The N-terminal methionine of this Roseobacteraceae acylphosphatase lay between the heavy and light variable domains of a designed antibody Fv. Nothing was measured in the laboratory: every structure and outcome here was computed.

Target: MTRPIATEARIRGRVQGVAFRAWTQAQAEKQELRGWVTNNPDGSVSALFVGPKAIVDDMVAQLWGGPGAAVVEDVAAREVDIPAELPEVFMILR

Starting Fv: VH: EVQLVESGGGLVQPGGSLRLSCAASGFTISSYMMHWVRQAPGKGLEWVAYIYLNLGFKSYADSVKGRFTISADTSKNTAYLQMNSLRAEDTAVYYCARNGWTLDHYDVYWGQGTLVTVSS VL: DIQMTQSPSSLSASVGDRVTITCRASQSVYDDLAWYQQKPGKAPKLLIYSASNLQSGVPSRFSGSRSGTDFTLTISSLQPEDFATYYCQQEYYDTPTFGQGTKVEIK

Structure prediction before any mutation:
Amino acid sequence: MTRPIATEARIRGRVQGVAFRAWTQAQAEKQELRGWVTNNPDGSVSALFVGPKAIVDDMVAQLWGGPGAAVVEDVAAREVDIPAELPEVFMILR
Amino acid sequence: EVQLVESGGGLVQPGGSLRLSCAASGFTISSYMMHWVRQAPGKGLEWVAYIYLNLGFKSYADSVKGRFTISADTSKNTAYLQMNSLRAEDTAVYYCARNGWTLDHYDVYWGQGTLVTVSS
Amino acid sequence: DIQMTQSPSSLSASVGDRVTITCRASQSVYDDLAWYQQKPGKAPKLLIYSASNLQSGVPSRFSGSRSGTDFTLTISSLQPEDFATYYCQQEYYDTPTFGQGTKVEIK
């Protein structure tokens, strides 16, 4: 039987100041995923995606493209435990 | 002890409706993925639908989309399968199943099944 | 929905035989495939998950493997209690489809 997964991703490159978080939120909402995205102090972006396994993997694959102004150099992803509590909508965290 | 008990099966005419229940004990259904799987007489297993209530995920097999609705009631710890516009090919034993995953364990628990017969 | 095609549809074998059942996915499901055993009148029993992981309490004569989209269940030395129908199921997509089944019968 299938199961939902949680995948944490770290995106490196020219990914801040290029609407990357807004683009990520929009894509995750279209695919009905839960989770969040945030800018890191080192210039990278971190995200968590929670949902059906195939849909989460597709979302992570899309991160390599990003919005038009982004230049994605790396996407590092790992499966994590599904959090006990999640935002009801996909959120940008500050 | 984990237990799943299906009920609500029976004889129904084509075009009719039926609601199946899966009463769960030994765990909270909202924290697990609840599935319906059916098996026509003498045939193989067919996955039908799942619900993961805590995160609001549902999915349906193409053969039942638009006709069947999976739901759950946490106050009764029960999952449901509402079956509408029934066809002869929906005749089967319907199982409910719970799957759960932790880093150390993967388990699937099954009920005993309930028979649905769709016949004129 | 992903099609899962099992081979053979049935087979006859003797106690002690090595039995191999294959399952092919119509597209990649990675390692996310389970094998189930079902005896008449009973609910299915999980044997293998994630292509090759043996479920707790399942005898070590059962094993699973993957090559691309092809998956294999092997019973190294068939026992009397192993005469049953075996199903693969892909666990990757949110429509986790079963194969059509393989009936293993006594010769």

Heavy and light chain residues carry the prefixes H: and L:, and target residues carry none. Numbering is sequential along each chain. The starting design, which served as the first lead, enclosed M1 and T2, met R3 and P4 with its heavy chain, and reached the helix bearing K53, A54 and D57 with its light chain.

## Trial 1: L:Y92F

L:Y92F was predicted to be strongly detrimental. This CDR-L3 tyrosine had lain against K53, A54 and D57, with a side-chain hydrogen bond to D57 and a backbone one to A54. Phenylalanine lacks the hydroxyl, so losing the D57 bond was a plausible cause, although the variant could not be placed reliably.

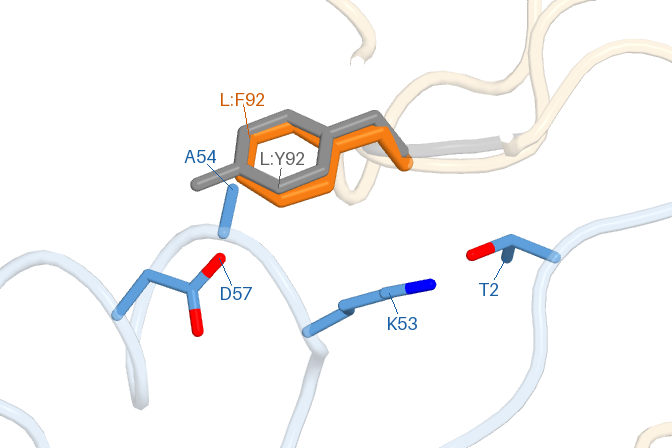
L:Y92F overlaid on the earlier pose near K53, A54 and D57, with the old side chain gray, the new one orange and target residues blue. Here and below, any dashes link polar atoms that lie close in one sampled model; the description keeps to bonds found in a majority of the models.

## Trial 2: L:E91Y and L:Y92H

With L:E91Y and L:Y92H, binding was expected to decrease relative to the current lead. L:E91, also in CDR-L3, had touched M1 and hydrogen-bonded to its backbone, while histidine shortened the reach of position 92 toward D57. No dependable pose emerged, and the two effects could not be separated.

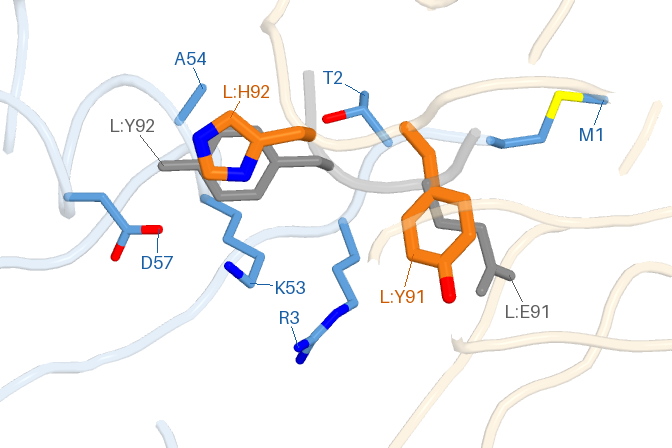
L:E91Y and L:Y92H near M1, T2, K53 and D57.

## Trial 3: L:D32S and L:Y93I

L:D32S and L:Y93I modified the binder together, and its predicted affinity fell. L:D32 in CDR-L1 had formed a salt bridge with K53, which neutral serine cannot do. L:Y93 in CDR-L3 had rested against A54 and bonded to T2 through its backbone. With the new pose uncertain, either mutation could have been responsible.

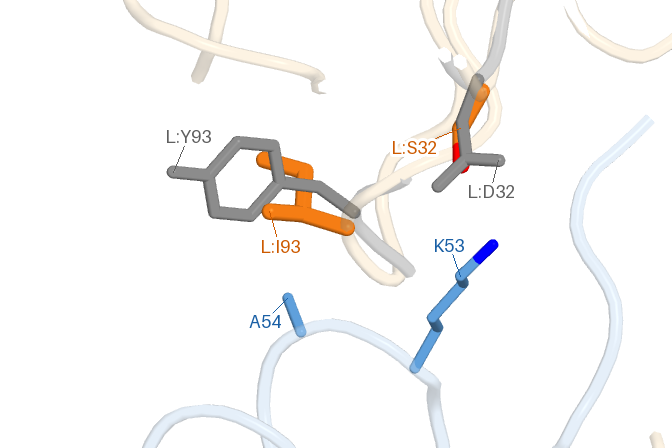
L:D32S and L:Y93I overlaid on the earlier pose near K53 and A54.

## Trial 4: H:L103G and H:Y106Q

The CDR-H3 pair H:L103G and H:Y106Q was predicted to be beneficial and became the current lead. Leucine 103 had only grazed D81, and glycine grazed R3 instead. Glutamine kept the tyrosine's hydrogen bond to the M1 backbone, while H:V37 and L:Y36 lost their M1 contacts. Smaller residues may have let the loop settle more easily, but neither mutation was tested alone.

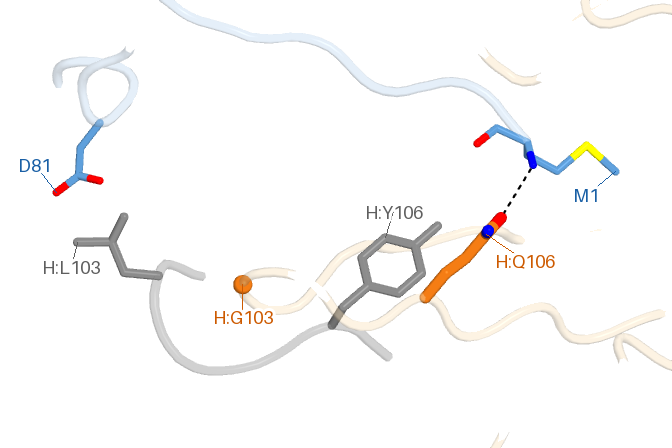
H:L103G and H:Y106Q with M1 and D81.

## Trial 5: H:W101M

Once H:W101M was introduced, expected binding dropped far below that of the current lead. The CDR-H3 tryptophan had lain against R3 and hydrogen-bonded to the M1 backbone. Methionine has neither a flat ring nor a side-chain hydrogen-bond donor, which may have mattered in this setting, but its placement was unresolved.

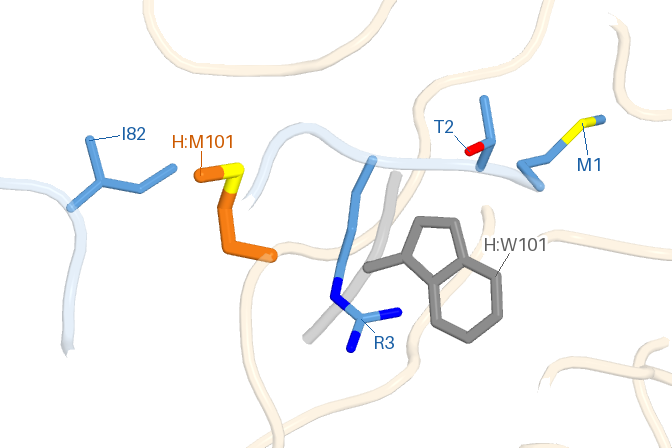
H:W101M near M1, T2, R3 and I82.

## Trial 6: L:E91G

L:E91G lowered the predicted affinity. Glycine preserved the backbone hydrogen bond to T2 but gave up both side-chain interactions with M1. A new contact between L:P96 and M1 apparently did not compensate for the emptied space.

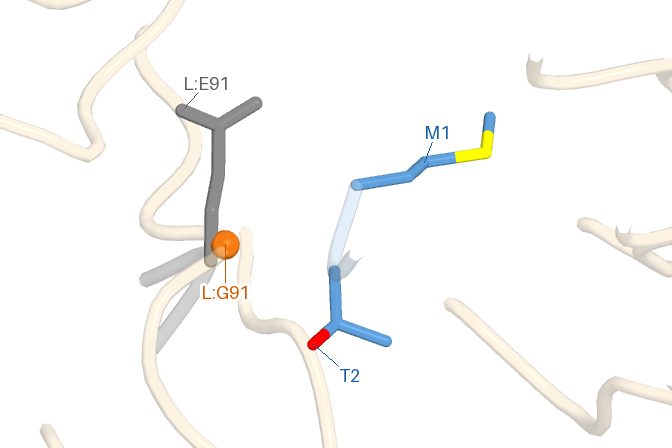
L:E91G beside M1 and T2.

## Trial 7: H:G100T

H:G100T was judged beneficial in the prediction and was carried into the current lead. Neither residue at this CDR-H3 position touched the target consistently, so contacts did not explain the gain. Threonine may have restrained a flexible stretch of the loop.

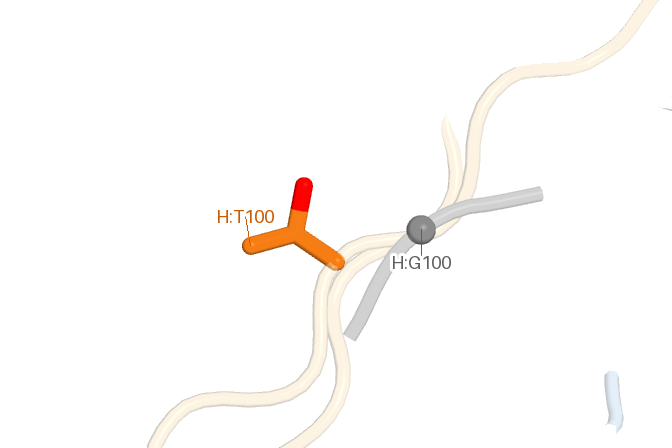
H:G100T, with no target residue close enough to be drawn.

## Trial 8: L:D32Y and L:P96M

With L:D32Y and L:P96M, binding was expected to decrease sharply. Tyrosine removed the charge that paired with K53, and methionine replaced a rigid CDR-L3 proline that had touched T2. Both changes were plausible liabilities, but no reliable complex was obtained.

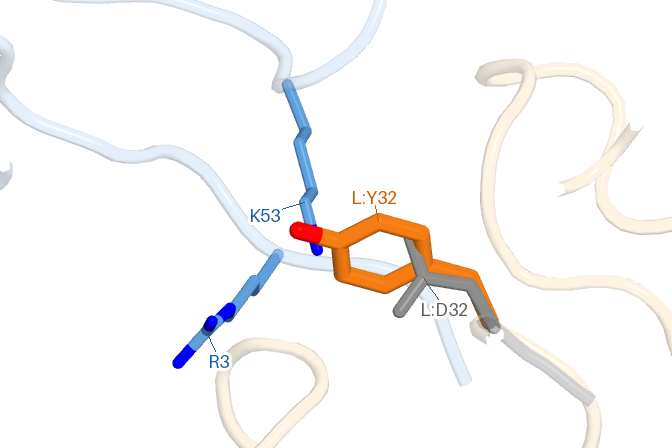
L:D32Y overlaid on the earlier pose near R3 and K53.

## Trial 9: H:W101L

The binder was altered by H:W101L, and its modelled affinity fell. Leucine touched P4 in place of R3 and made no hydrogen bond to M1. Bonds from H:G103 to R3 and from H:Q106 to M1 also disappeared. Gains elsewhere, including H:N99 bonding to M1 and H:L55 reaching L86, seemingly fell short of replacing them.

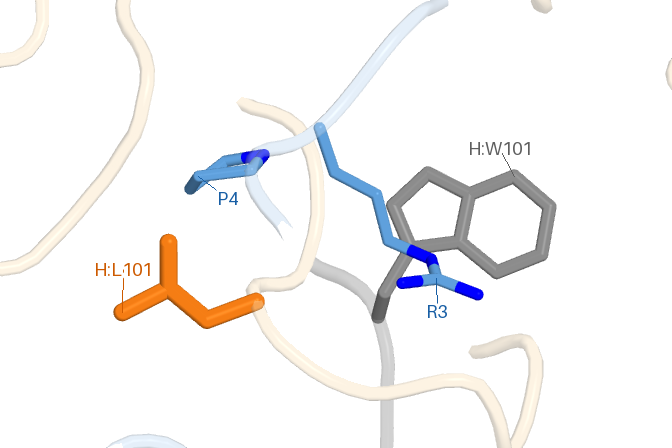
H:W101L near R3 and P4, with the old binder overlaid on the new pose.

## Trial 10: L:D32W and L:E91M

L:D32W with L:E91M was computed to be strongly detrimental. The pair removed the carboxylates that had engaged K53 and the M1 backbone, and added a bulky ring beside the helix. The pose was too uncertain to apportion the loss.

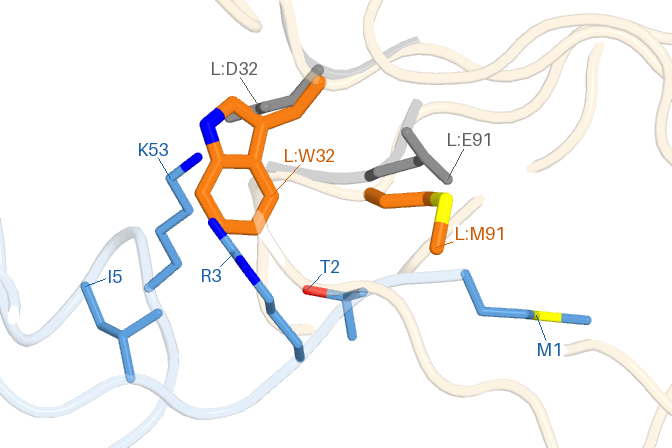
L:D32W and L:E91M overlaid on the earlier pose near M1, T2 and K53.

## Trial 11: L:E91Y

With L:E91Y alone, expected binding stayed about level, and the current lead was retained. Tyrosine lost the hydrogen bonds to M1 and T2 but still lay against M1. H:D104 gained a salt bridge with R3, while some heavy chain contacts with R3 and P4 lapsed. Set beside the glycine result, this suggested that filling the space mattered more than charge. It also cast suspicion on L:Y92H in trial 2, although the lead had since changed.

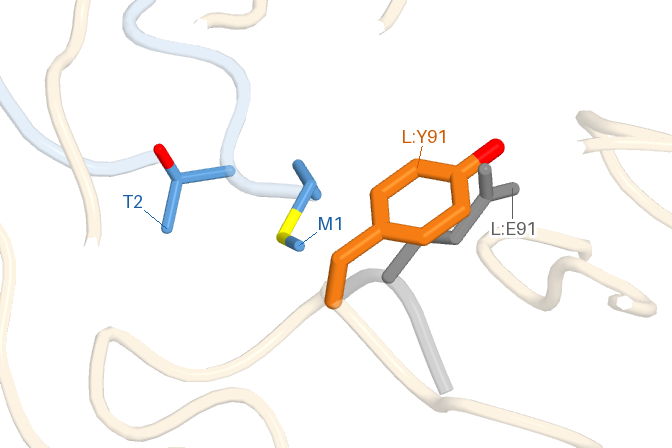
L:E91Y beside M1 and T2.

## Trial 12: L:Y30K

L:Y30K raised the predicted affinity and joined the current lead. The CDR-L1 tyrosine had made no consistent contact, whereas lysine just reached D57. Attraction between opposite charges may have helped, though no salt bridge was seen.

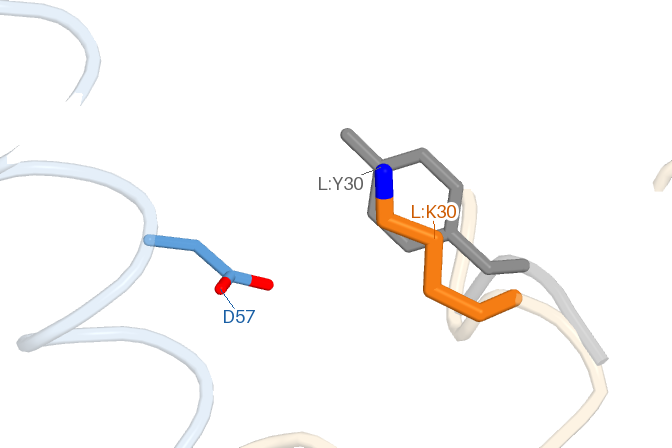
L:Y30K near D57.

## Trial 13: L:D32L and L:Y92W

The prediction for L:D32L with L:Y92W was strongly unfavorable. Leucine could not pair with the charge of K53, and tryptophan lacked the hydroxyl suited to D57. Both polar links to the helix were thus at risk, though the variant had no trustworthy pose to confirm this.

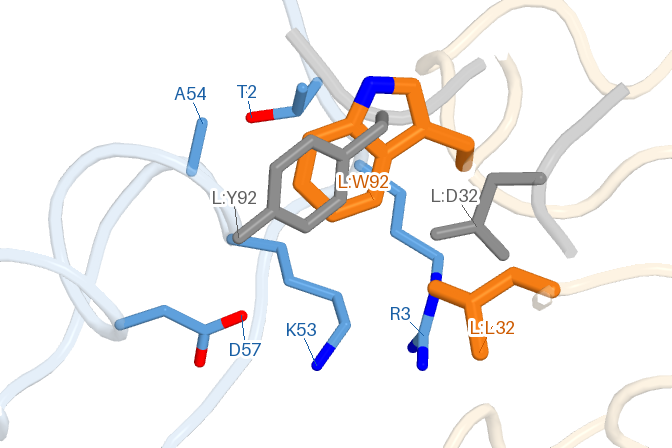
L:D32L and L:Y92W near K53, A54 and D57.

## Trial 14: H:W101M

When H:W101M was tried on the newer lead, binding was expected to decrease. Like leucine, methionine exchanged the R3 contact and M1 hydrogen bond for contact with P4. H:H35 gained a bond to the T2 backbone and H:V37 touched M1, but H:L55 lost P4 and H:F57 lost P52. In these surroundings, tryptophan still appeared the better fit.

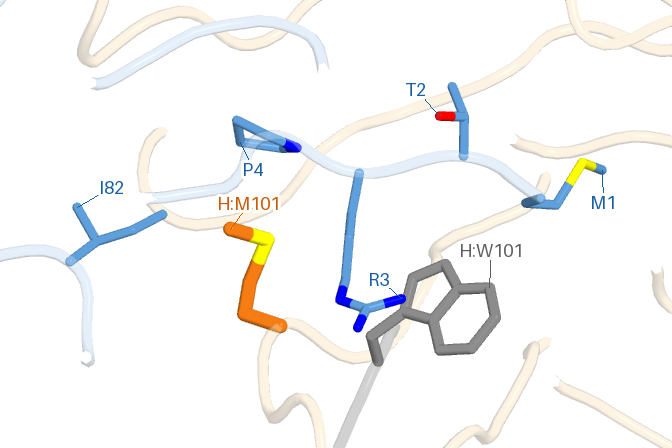
H:W101M near M1, R3 and P4.

## Trial 15: H:G103Y

H:G103Y modified CDR-H3, and predicted affinity declined. The glycine backbone had hydrogen-bonded to R3, whereas tyrosine made no lasting contact. Glycine may permit a loop shape that larger residues disfavor, which would also fit the earlier replacement of leucine.

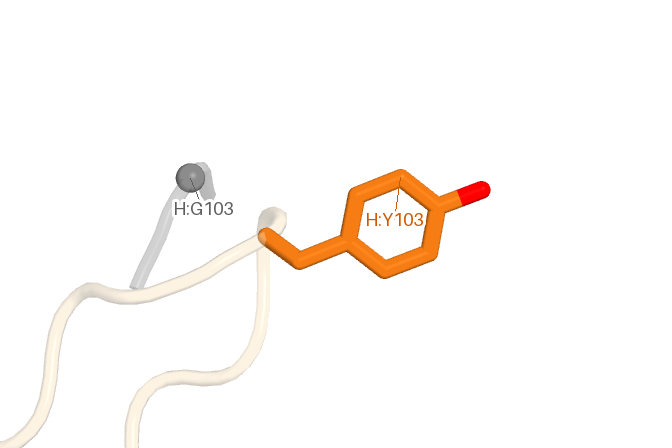
H:G103Y, with no target residue close enough to be drawn.

## Trial 16: H:M33V and H:W101M

H:M33V with H:W101M was predicted to be beneficial, and the pair became the current lead. In CDR-H1, methionine 33 had touched T2, R3 and P4, while valine touched only R3. Methionine 101 merely brushed R3, P4 and I82, and H:G103 lost its bond to R3. H:H35 gained contact and a hydrogen bond with T2, and H:V37 met M1.

Because H:W101M alone had been unfavorable on the same lead, valine made the difference in this pairing, perhaps by letting the target's N-terminus seat differently. The contacts did not settle the reason, and H:M33V was never tested alone.

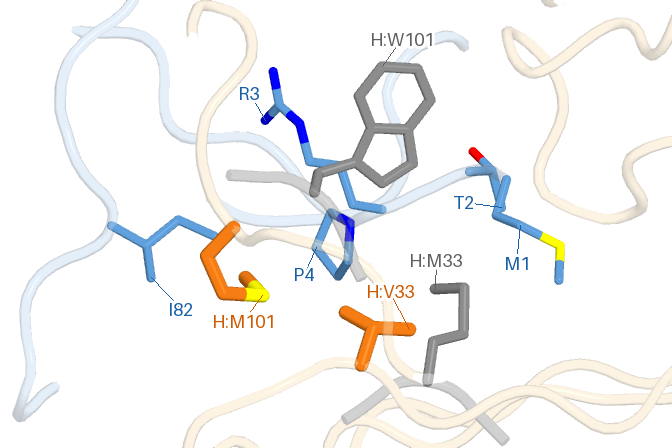
H:M33V and H:W101M near M1, T2, R3, P4 and I82.

## What the predictions favored

The best design carried H:M33V, H:G100T, H:W101M, H:L103G, H:Y106Q and L:Y30K. It had a confidently modelled interface and was predicted to bind far better than the start.

Final Fv: VH: EVQLVESGGGLVQPGGSLRLSCAASGFTISSYVMHWVRQAPGKGLEWVAYIYLNLGFKSYADSVKGRFTISADTSKNTAYLQMNSLRAEDTAVYYCARNTMTGDHQDVYWGQGTLVTVSS VL: DIQMTQSPSSLSASVGDRVTITCRASQSVKDDLAWYQQKPGKAPKLLIYSASNLQSGVPSRFSGSRSGTDFTLTISSLQPEDFATYYCQQEYYDTPTFGQGTKVEIK

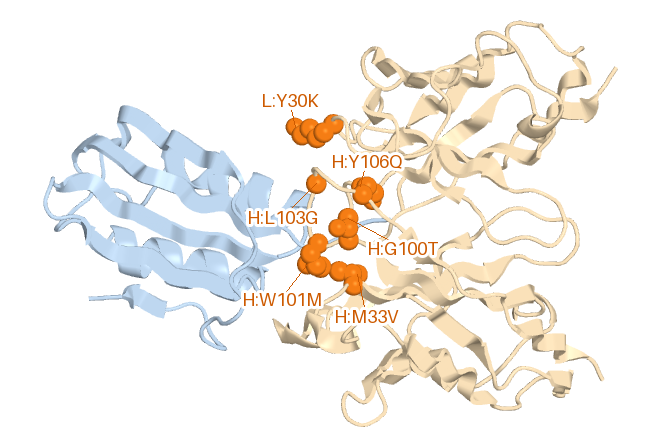
The final complex, with the target pale blue, the binder pale orange and the mutated side chains as orange spheres.

The predictions favored enclosing M1 with nonpolar side chains such as H:V37 and H:W110, while polar ones at H:35, H:99, H:106, L:36 and L:89 bonded to the backbone of M1 or T2. Aromatic H:Y50, H:Y52 and H:F57 covered T2, P4 and the strand at V50, though these were never varied. L:91 accepted glutamate or tyrosine, but fared worse as glycine.

At the helix, the favored residues were tyrosine at L:92 and lysine at L:30 for D57, and aspartate at L:32 for K53. Every variant that replaced L:Y92 or L:D32 fared worse, although L:32 was only changed alongside other positions. In CDR-H3, the predictions preferred threonine at H:100 and glycine at H:103. They argued against a bulky ring at H:103 and against replacing H:W101 on its own, since methionine there was favored only together with valine at H:33.